Mutating a nanobody against the Tol-pal system-associated acyl-CoA thioesterase

The nanobody covers a patch of this Pseudomonadota thioesterase made of a helix face, stretches of β-strand and nearby loops. The patch offers nonpolar side chains alongside backbone groups open to hydrogen bonding. Every structure and binding effect described here comes from computation, not experiment.

Target: MTEYRLPLRVYIEDTDAGGIVYYVNYLKYFERARTELIRALGIDKTAVMDDGSVFVVTSASIDYEAPARLDDQLEAIATVVRSGAAMIEFDQAVMRADEVLARGTVKVALTNGATGRPKRMPKTLRERLTGQR

Starting nanobody: QVQLQESGGGLVQAGSSLRLACAATGSISSFNIMGWYRQAPGKQRGMVAIIFSGGGTYYADSVKGRFTISRDNAKNTVYLQMNSLKPEDTATYYCHAVRVRIVFNIIDEYQYWGQGTQVTVSS

In silico complex, binder last:
Amino acid sequence: MTEYRLPLRVYIEDTDAGGIVYYVNYLKYFERARTELIRALGIDKTAVMDDGSVFVVTSASIDYEAPARLDDQLEAIATVVRSGAAMIEFDQAVMRADEVLARGTVKVALTNGATGRPKRMPKTLRERLTGQR
Amino acid sequence: QVQLQESGGGLVQAGSSLRLACAATGSISSFNIMGWYRQAPGKQRGMVAIIFSGGGTYYADSVKGRFTISRDNAKNTVYLQMNSLKPEDTATYYCHAVRVRIVFNIIDEYQYWGQGTQVTVSS
């Protein structure tokens, strides 16, 4: 099972006046973990690929469970649970040690950046996502 | 068009209990976070209690052990049970809801507030 765990620290810019992390930032932590997972598979430019292809979130859900606070040490996790010709489905979480702060599911699709139309992932990427080389 | 309507406030003696309710016009299961905030005259609005979509709760230190937040999805309502009320709990209590969404890599946050219900605790 392909997984990436991204360590991060909460900085003051991430928090509201009450000292807890803005809820939108958990989705940004999810995105960073997905980006680093794909980078670890050997695809250096994952946000906008050399041919102009872009991974676009097609659906997402997130359930929050507890707040993160300034100076917390967190782990953003991305785990590939399915992949198809044009899509990747991730299970994701934000953890503080053994405590789950948020969890969710995110689906992405590879698209042509200029037209927005779906495109097939290269076979080599699909094989790396499943652990096949 | 989400609307939140608080009820259950009133004037009570110190040591009494009250139960606040917040009814929503949409399904409360669609919100990522719901909670209660309060504001006394001359003070800033402060968090009282939060209930997360995953079931977790979080309380201000001043109310821990006395207040309990809960939700009833069938009644589309979030409650605040307030026990052992003190004069310093006197405030307008506001219901709050948050929805977070991603649309084509753009993250949006939507916040909704009720109009408030007055709680007055006499000594």
């Amino acid at each position: 099972m392909t997984e990436y765990r991204l360590p991060l620290r909460v900085y003051i810019e991430d928090t509201d006046a009450g000292g807890i992390v803005y809820y939108v930032n958990y989705l940004k932590y999810f995105e960073r973990a997905r980006t680093e997972l794909i980078r670890a598979l050997g695809i250096d430019k994952t946000a906008v690929m050399d041919d102009g292809s872009v991974f676009v979130v097609t659906s997402a859900s997130i359930d929050y469970e507890a707040p993160a606070r300034l100076d917390d040490q967190l782990e953003a996790i991305a785990t590939v649970v399915r992949s198809g010709a044009a899509m990747i489905e991730f299970d994701q979480a934000v953890m503080r040690a053994d405590e789950v702060l948020a969890r969710g599911t995110v689906k992405v699709a590879l698209t042509n950046g200029a037209t927005g139309r779906p495109k097939r992932m290269p076979k080599t990427l699909r094989e790396r996502l499943t652990g096949q080389r | 068009q989400v609307q939140l309507q608080e009820s259950g406030g009133g004037l009570v003696q110190a040591g009494s209990s009250l139960r606040l309710a917040c009814a929503a016009t949409g399904s409360i299961s669609s919100f990522n976070i719901m909670g209660w905030y309060r504001q006394a005259p001359g003070k800033q609005r402060g968090m009282v209690a939060i209930i997360f979509s995953g079931g977790g709760t979080y309380y201000a230190d001043s109310v821990k052990g006395r207040f309990t937040i809960s939700r009833d999805n069938a009644k589309n309502t979030v409650y605040l049970q307030m026990n052992s009320l003190k004069p310093e709990d006197t405030a307008t209590y506001y219901c709050h809801a948050v929805r977070v969404r991603i649309v084509f890599n753009i993250i949006d946050e939507y916040q909704y507030w009720g109009q408030g219900t007055q709680v007055t605790v006499s000594s």

Numbering is sequential along each chain. The nanobody's CDR1 and CDR2 mainly meet the target's strand and loop from I62 to R69, while CDR3 spans the helix around Y23 and the strand from F55 to V57. All mutations are in the nanobody, and each design is built on and compared with the running best.

Design 1, F52M with I107M, is predicted to strengthen binding and becomes the running best. In CDR2, M52 keeps the phenylalanine's contacts with target Y23 and Y64 through P67. In CDR3, M107 still meets target L27 and K28 but trades V24 for E31. Nanobody V100 and E109 also pick up target Y23 and Y22, respectively. Flexible methionines may settle more easily here, though neither is tested alone.

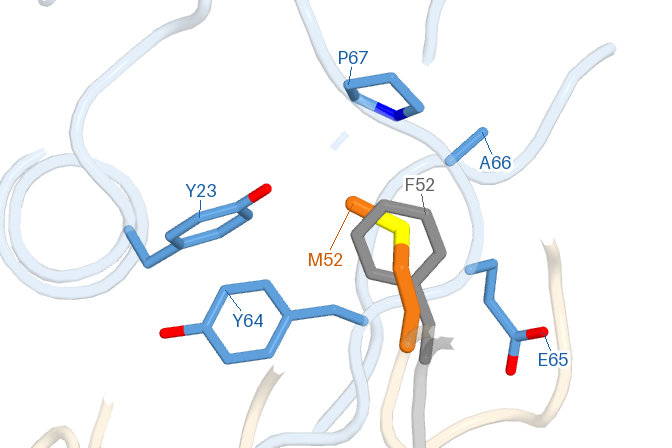
F52M near target Y23 and Y64 through P67, with the old side chain gray, the new one orange and target residues blue. Throughout, dashed lines are the polar contacts of just the one model drawn; some don't hold up in repeat predictions, and the text doesn't count them.

Design 2, S53R with G56E, gives a large predicted loss and no reliable binding pose. CDR2's S53 had hydrogen-bonded to the backbone of target Y64, and G56 had grazed target E65. Arginine may be too long for that close approach, and glutamate could repel E65.

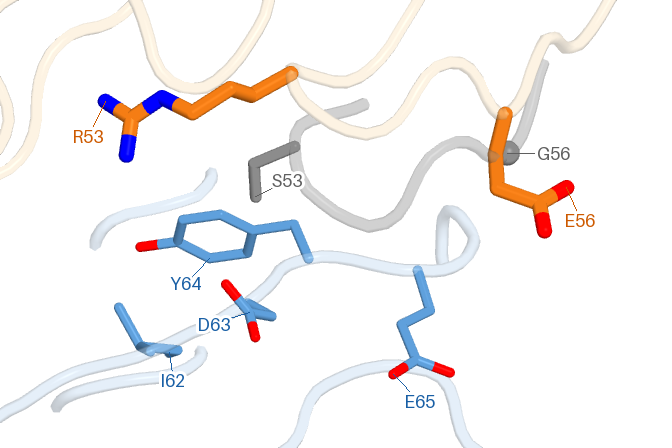
S53R and G56E beside target I62 through E65.

Design 3 combines F104V, N105S and D108N in CDR3 and comes out far behind in the prediction, its placement uncertain. F104 had rested on target V56, N105 had hydrogen-bonded to the backbone of target F55 and V57, and D108 had only brushed target V24. Shorter side chains at 104 and 105 may not reach the strand.

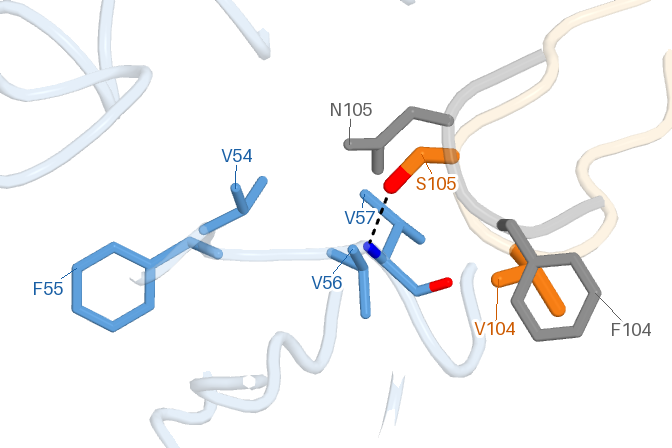
N105S and F104V with target V54 through V57.

Design 4, I33L with Y58D, is predicted to weaken binding sharply and yields no dependable pose. CDR1's I33 had nestled against target Y23 and Y64. CDR2's Y58 had covered target P67 and hydrogen-bonded to R69. Aspartate complements arginine's charge, but lacks the tyrosine's reach and flat ring.

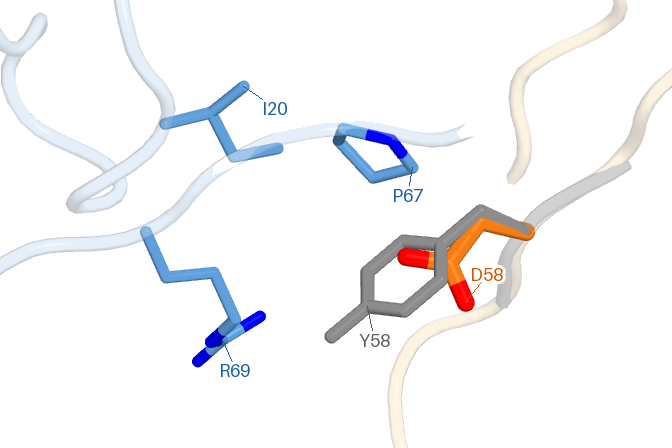
Y58D overlaid on the earlier design's pose, with target I20, P67 and R69.

Design 5, R101K with I102S, also brings a heavy predicted loss, with the complex left unresolved. In CDR3, R101 had no stable target contact, while I102 lay against target V57. Serine may be too short to preserve that contact.

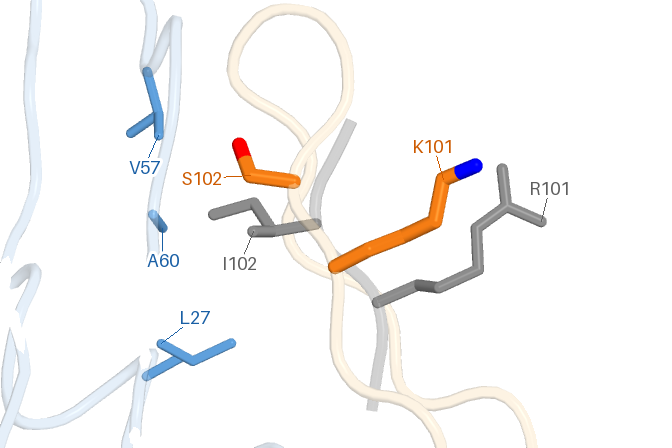
I102S and R101K with target L27, V57 and A60.

Design 6, with R101M, I102E and D108Y, comes out ahead in the prediction and is carried forward. M101 lightly touches target L27, E102 retains the V57 contact, and Y108 skims V24 as the aspartate did. Nanobody N32 and S53 recover their starting hydrogen bonds to target I62 and D63, respectively, while M52 loses target Y23. Glutamate's carbon stem may stand in for isoleucine, but the contacts do not reveal which mutation helps.

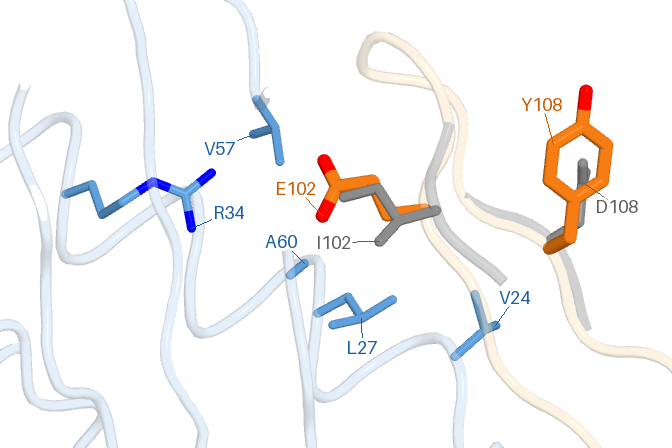
I102E and D108Y with target V24, L27, R34, V57 and A60.

For design 7, I33W with Y58V, the predicted loss is large. W33 keeps target Y23 and Y64 and adds I20, while V58 keeps P67 but cannot hydrogen-bond to R69. Nanobody M52, S53 and V100 also lose contacts with target E65, D63 and Y64, respectively. A bigger side chain can touch more of the target while the interface around it loosens.

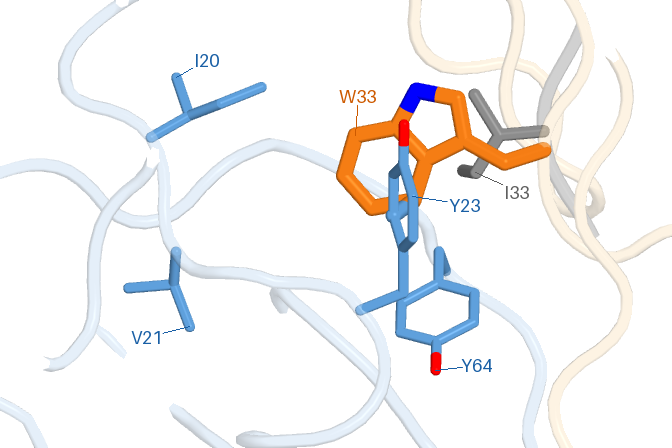
I33W among target I20, V21, Y23 and Y64.

Design 8 carries G56D, V100T and E109K and falls far behind in the prediction, without a trustworthy pose. CDR3's V100 had sat among target Y23, L27 and Y64, a nonpolar setting that probably disfavors threonine's hydroxyl. E109 had accepted hydrogen bonds from the backbone of target Y23 and V24, which lysine's side chain cannot do. D56 would also put negative charge near target E65.

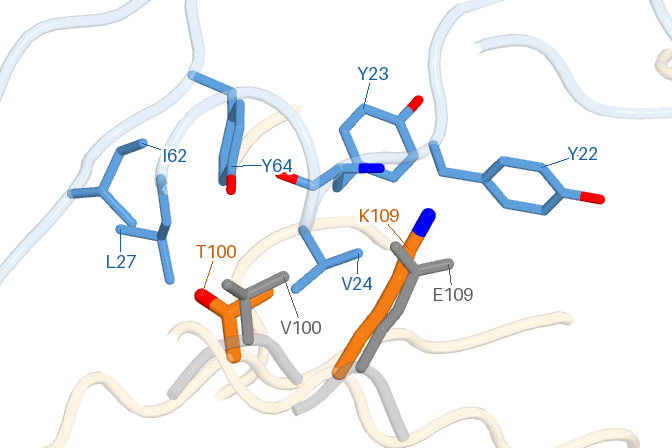
V100T and E109K overlaid on the earlier design's pose, with target Y22 through V24, L27, I62 and Y64.

Design 9, S53G with Y108F, is predicted to bind much more weakly and cannot be placed with confidence. Both mutations remove a hydroxyl. S53 had hydrogen-bonded to target D63 and the Y64 backbone, whereas Y108 had merely skimmed target V24, making the serine the likelier cause.

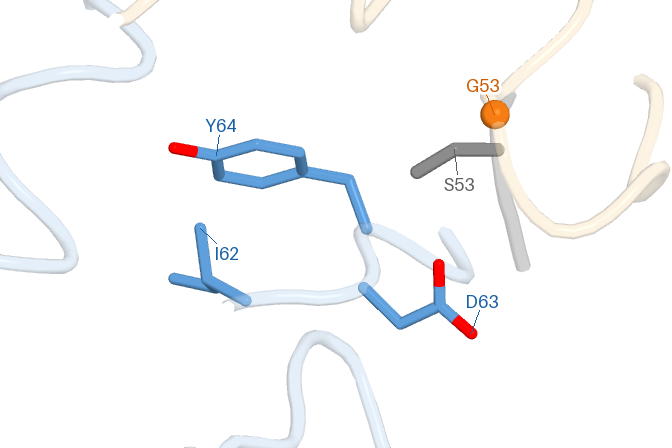
S53G beside target I62, D63 and Y64.

Design 10, V100E with N105R, produces a steep predicted loss and no settled pose. Glutamate would bring charge into the nonpolar cluster of target Y23, L27 and Y64. Arginine would replace the compact amide that had bonded to the backbone of target F55 and V57. Either could be costly.

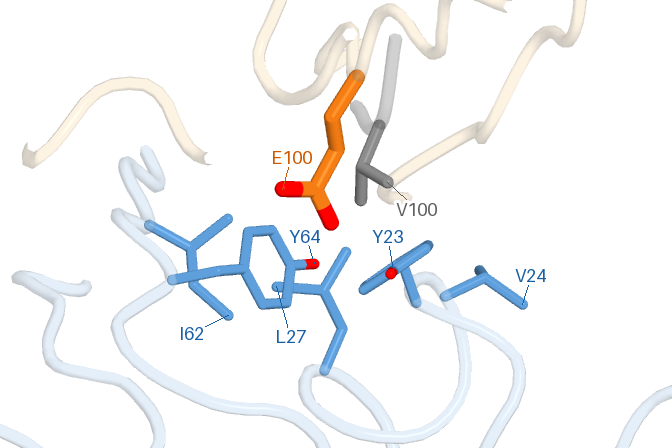
V100E overlaid on the earlier design's pose, with target Y23, V24, L27, I62 and Y64.

In design 11, Y58T and Y108R together are predicted to weaken binding greatly, leaving the pose in doubt. Threonine keeps a hydroxyl, but probably too near the backbone to span target P67 and reach R69 as tyrosine did. R108 adds charge where the ring had made only light contact with target V24.

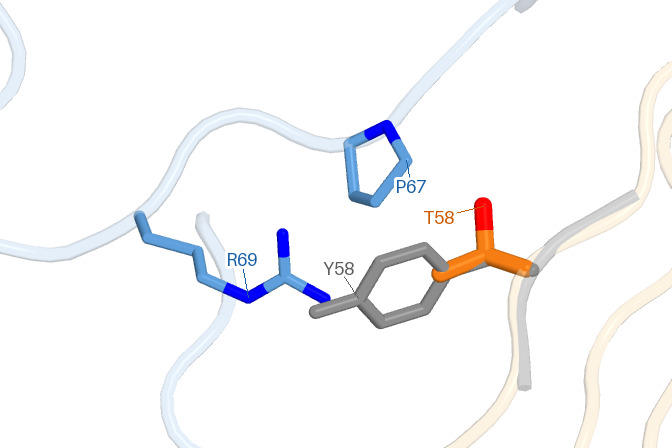
Y58T near target P67 and R69.

Design 12, I50L with S53N, gives a predicted gain and takes over as the running best. In CDR2, L50 brushes target Y23, as isoleucine did, and now I20 too. N53 keeps the serine's hydrogen bonds to target D63 and the Y64 backbone, adds one to the I62 backbone, and lies against D63. An amide that both donates and accepts hydrogen bonds plausibly suits this strand, although L50 may contribute.

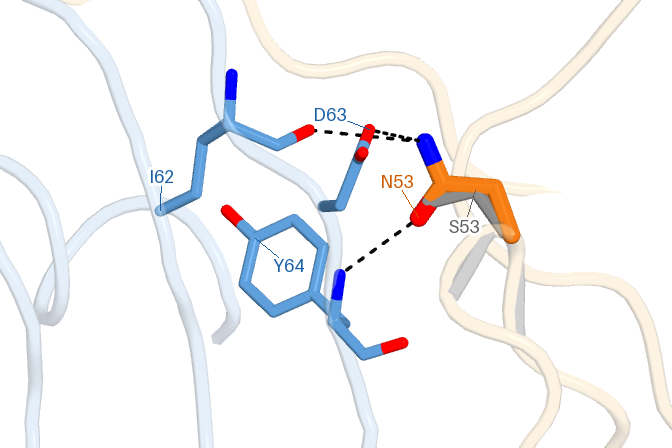
S53N alongside target I62, D63 and Y64.

Design 13, V98A with E102L, lands far behind in the prediction. In CDR3, A98 still meets target Y23, and L102 adds target L27 and A60 to the V57 contact. Nanobody N53 no longer rests against target D63. These contacts hardly explain so large a drop, though alanine may fill the space beside Y23 less well.

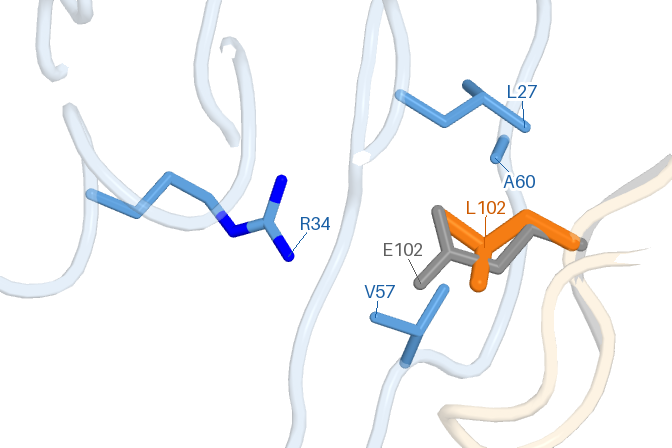
E102L with target L27, R34, V57 and A60.

Design 14, E102L with M107I, leaves predicted binding about unchanged, so the running best stands. L102 again reaches target L27, V57 and A60, and I107 trades target E31 for V24. Meanwhile nanobody V100 loses target Y23 and Y64, and E109 loses its bond to the Y23 backbone. Since leucine is tolerated here, V98A becomes the likelier source of design 13's loss.

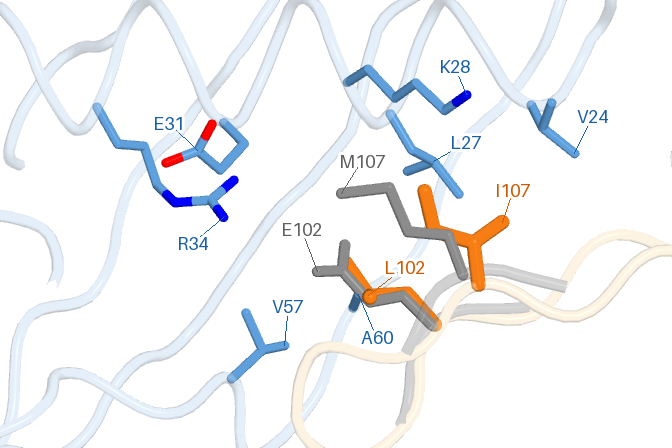
M107I and E102L with target V24, L27, K28, E31, R34, V57 and A60.

With G54K and E109V, design 15 shows a large predicted loss and no credible pose. CDR2's G54 had made a backbone-to-backbone hydrogen bond with target Y64, a close fit that may leave no room for lysine. Valine lacks the carboxylate with which E109 held the backbone of target Y23 and V24.

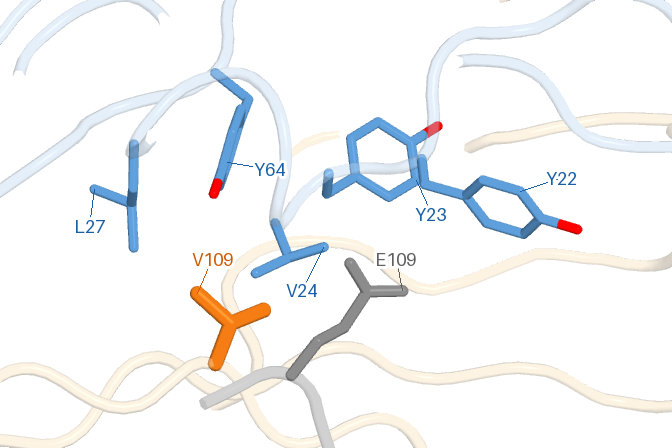
E109V with target Y22 through V24, L27 and Y64.

Design 16, combining Y58R, V98I and Y108H, is predicted to weaken binding severely, and its placement is unreliable. Arginine would put positive charge where tyrosine had bonded to target R69. Isoleucine might crowd the V98 contact with target Y23, while histidine alters a marginal contact with target V24.

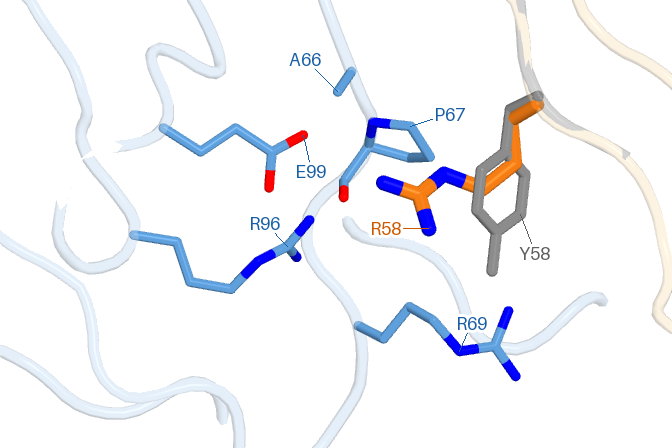
Y58R overlaid on the earlier design's pose, with target A66, P67, R69, R96 and E99.

Design 17, Y58I with V103L, comes out far behind in the prediction. I58 only grazes target P67 and R69, giving up the tyrosine's close fit and hydrogen bond. In CDR3, L103 reaches target T58 where valine had no steady partner, but that apparently does not compensate.

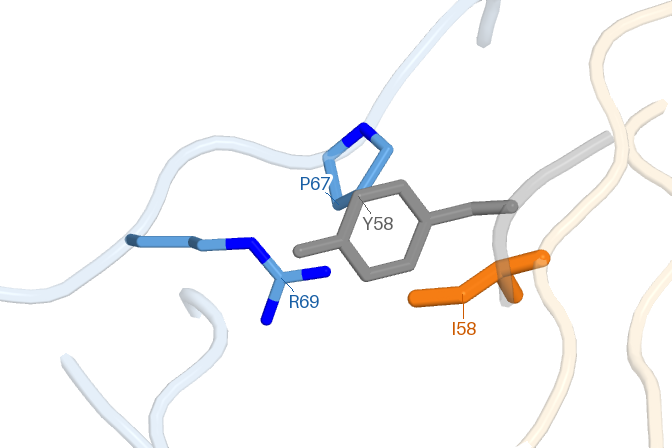
Y58I near target P67 and R69.

The overall best is design 12, which carries I50L, F52M, S53N, R101M, I102E, I107M and D108Y. It is far ahead of the start in predicted binding, and its interface is modelled with confidence.

Final nanobody: QVQLQESGGGLVQAGSSLRLACAATGSISSFNIMGWYRQAPGKQRGMVALIMNGGGTYYADSVKGRFTISRDNAKNTVYLQMNSLKPEDTATYYCHAVRVMEVFNIMYEYQYWGQGTQVTVSS

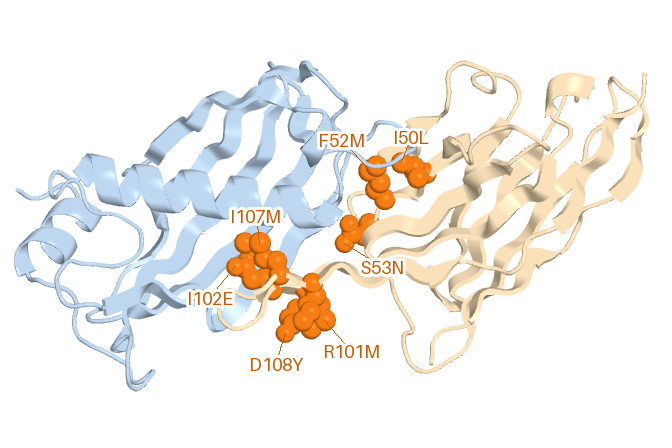
The final complex, with the target pale blue, the nanobody pale orange and side chains that differ from the start as orange spheres.

On this target, the predictions favor compact polar groups facing exposed backbone. Nanobody N32 and N53 bond along target I62 to Y64, with G54 fitting close beside them. N105 holds the backbone of target F55 and V57, and E109 holds that of Y23 and V24.

They also favor moderately sized nonpolar side chains at nanobody I33, V98 and V100 around target Y23. Methionine suits position 52 along target Y64 to P67 and position 107 on the helix, and F104 covers target V56. Position 102 accepts glutamate, leucine or isoleucine against target V57. At position 58 the preference is tyrosine, with its ring on target P67 and a hydrogen bond to R69, as every design replacing it falls far behind.

The predictions argue against polar groups at nanobody position 100, acids at 56, shrinking 98, arginine or glycine at 53, and giving up the backbone bonds of 105 and 109. Because mutations always came in groups, each of these single-position preferences remains an inference.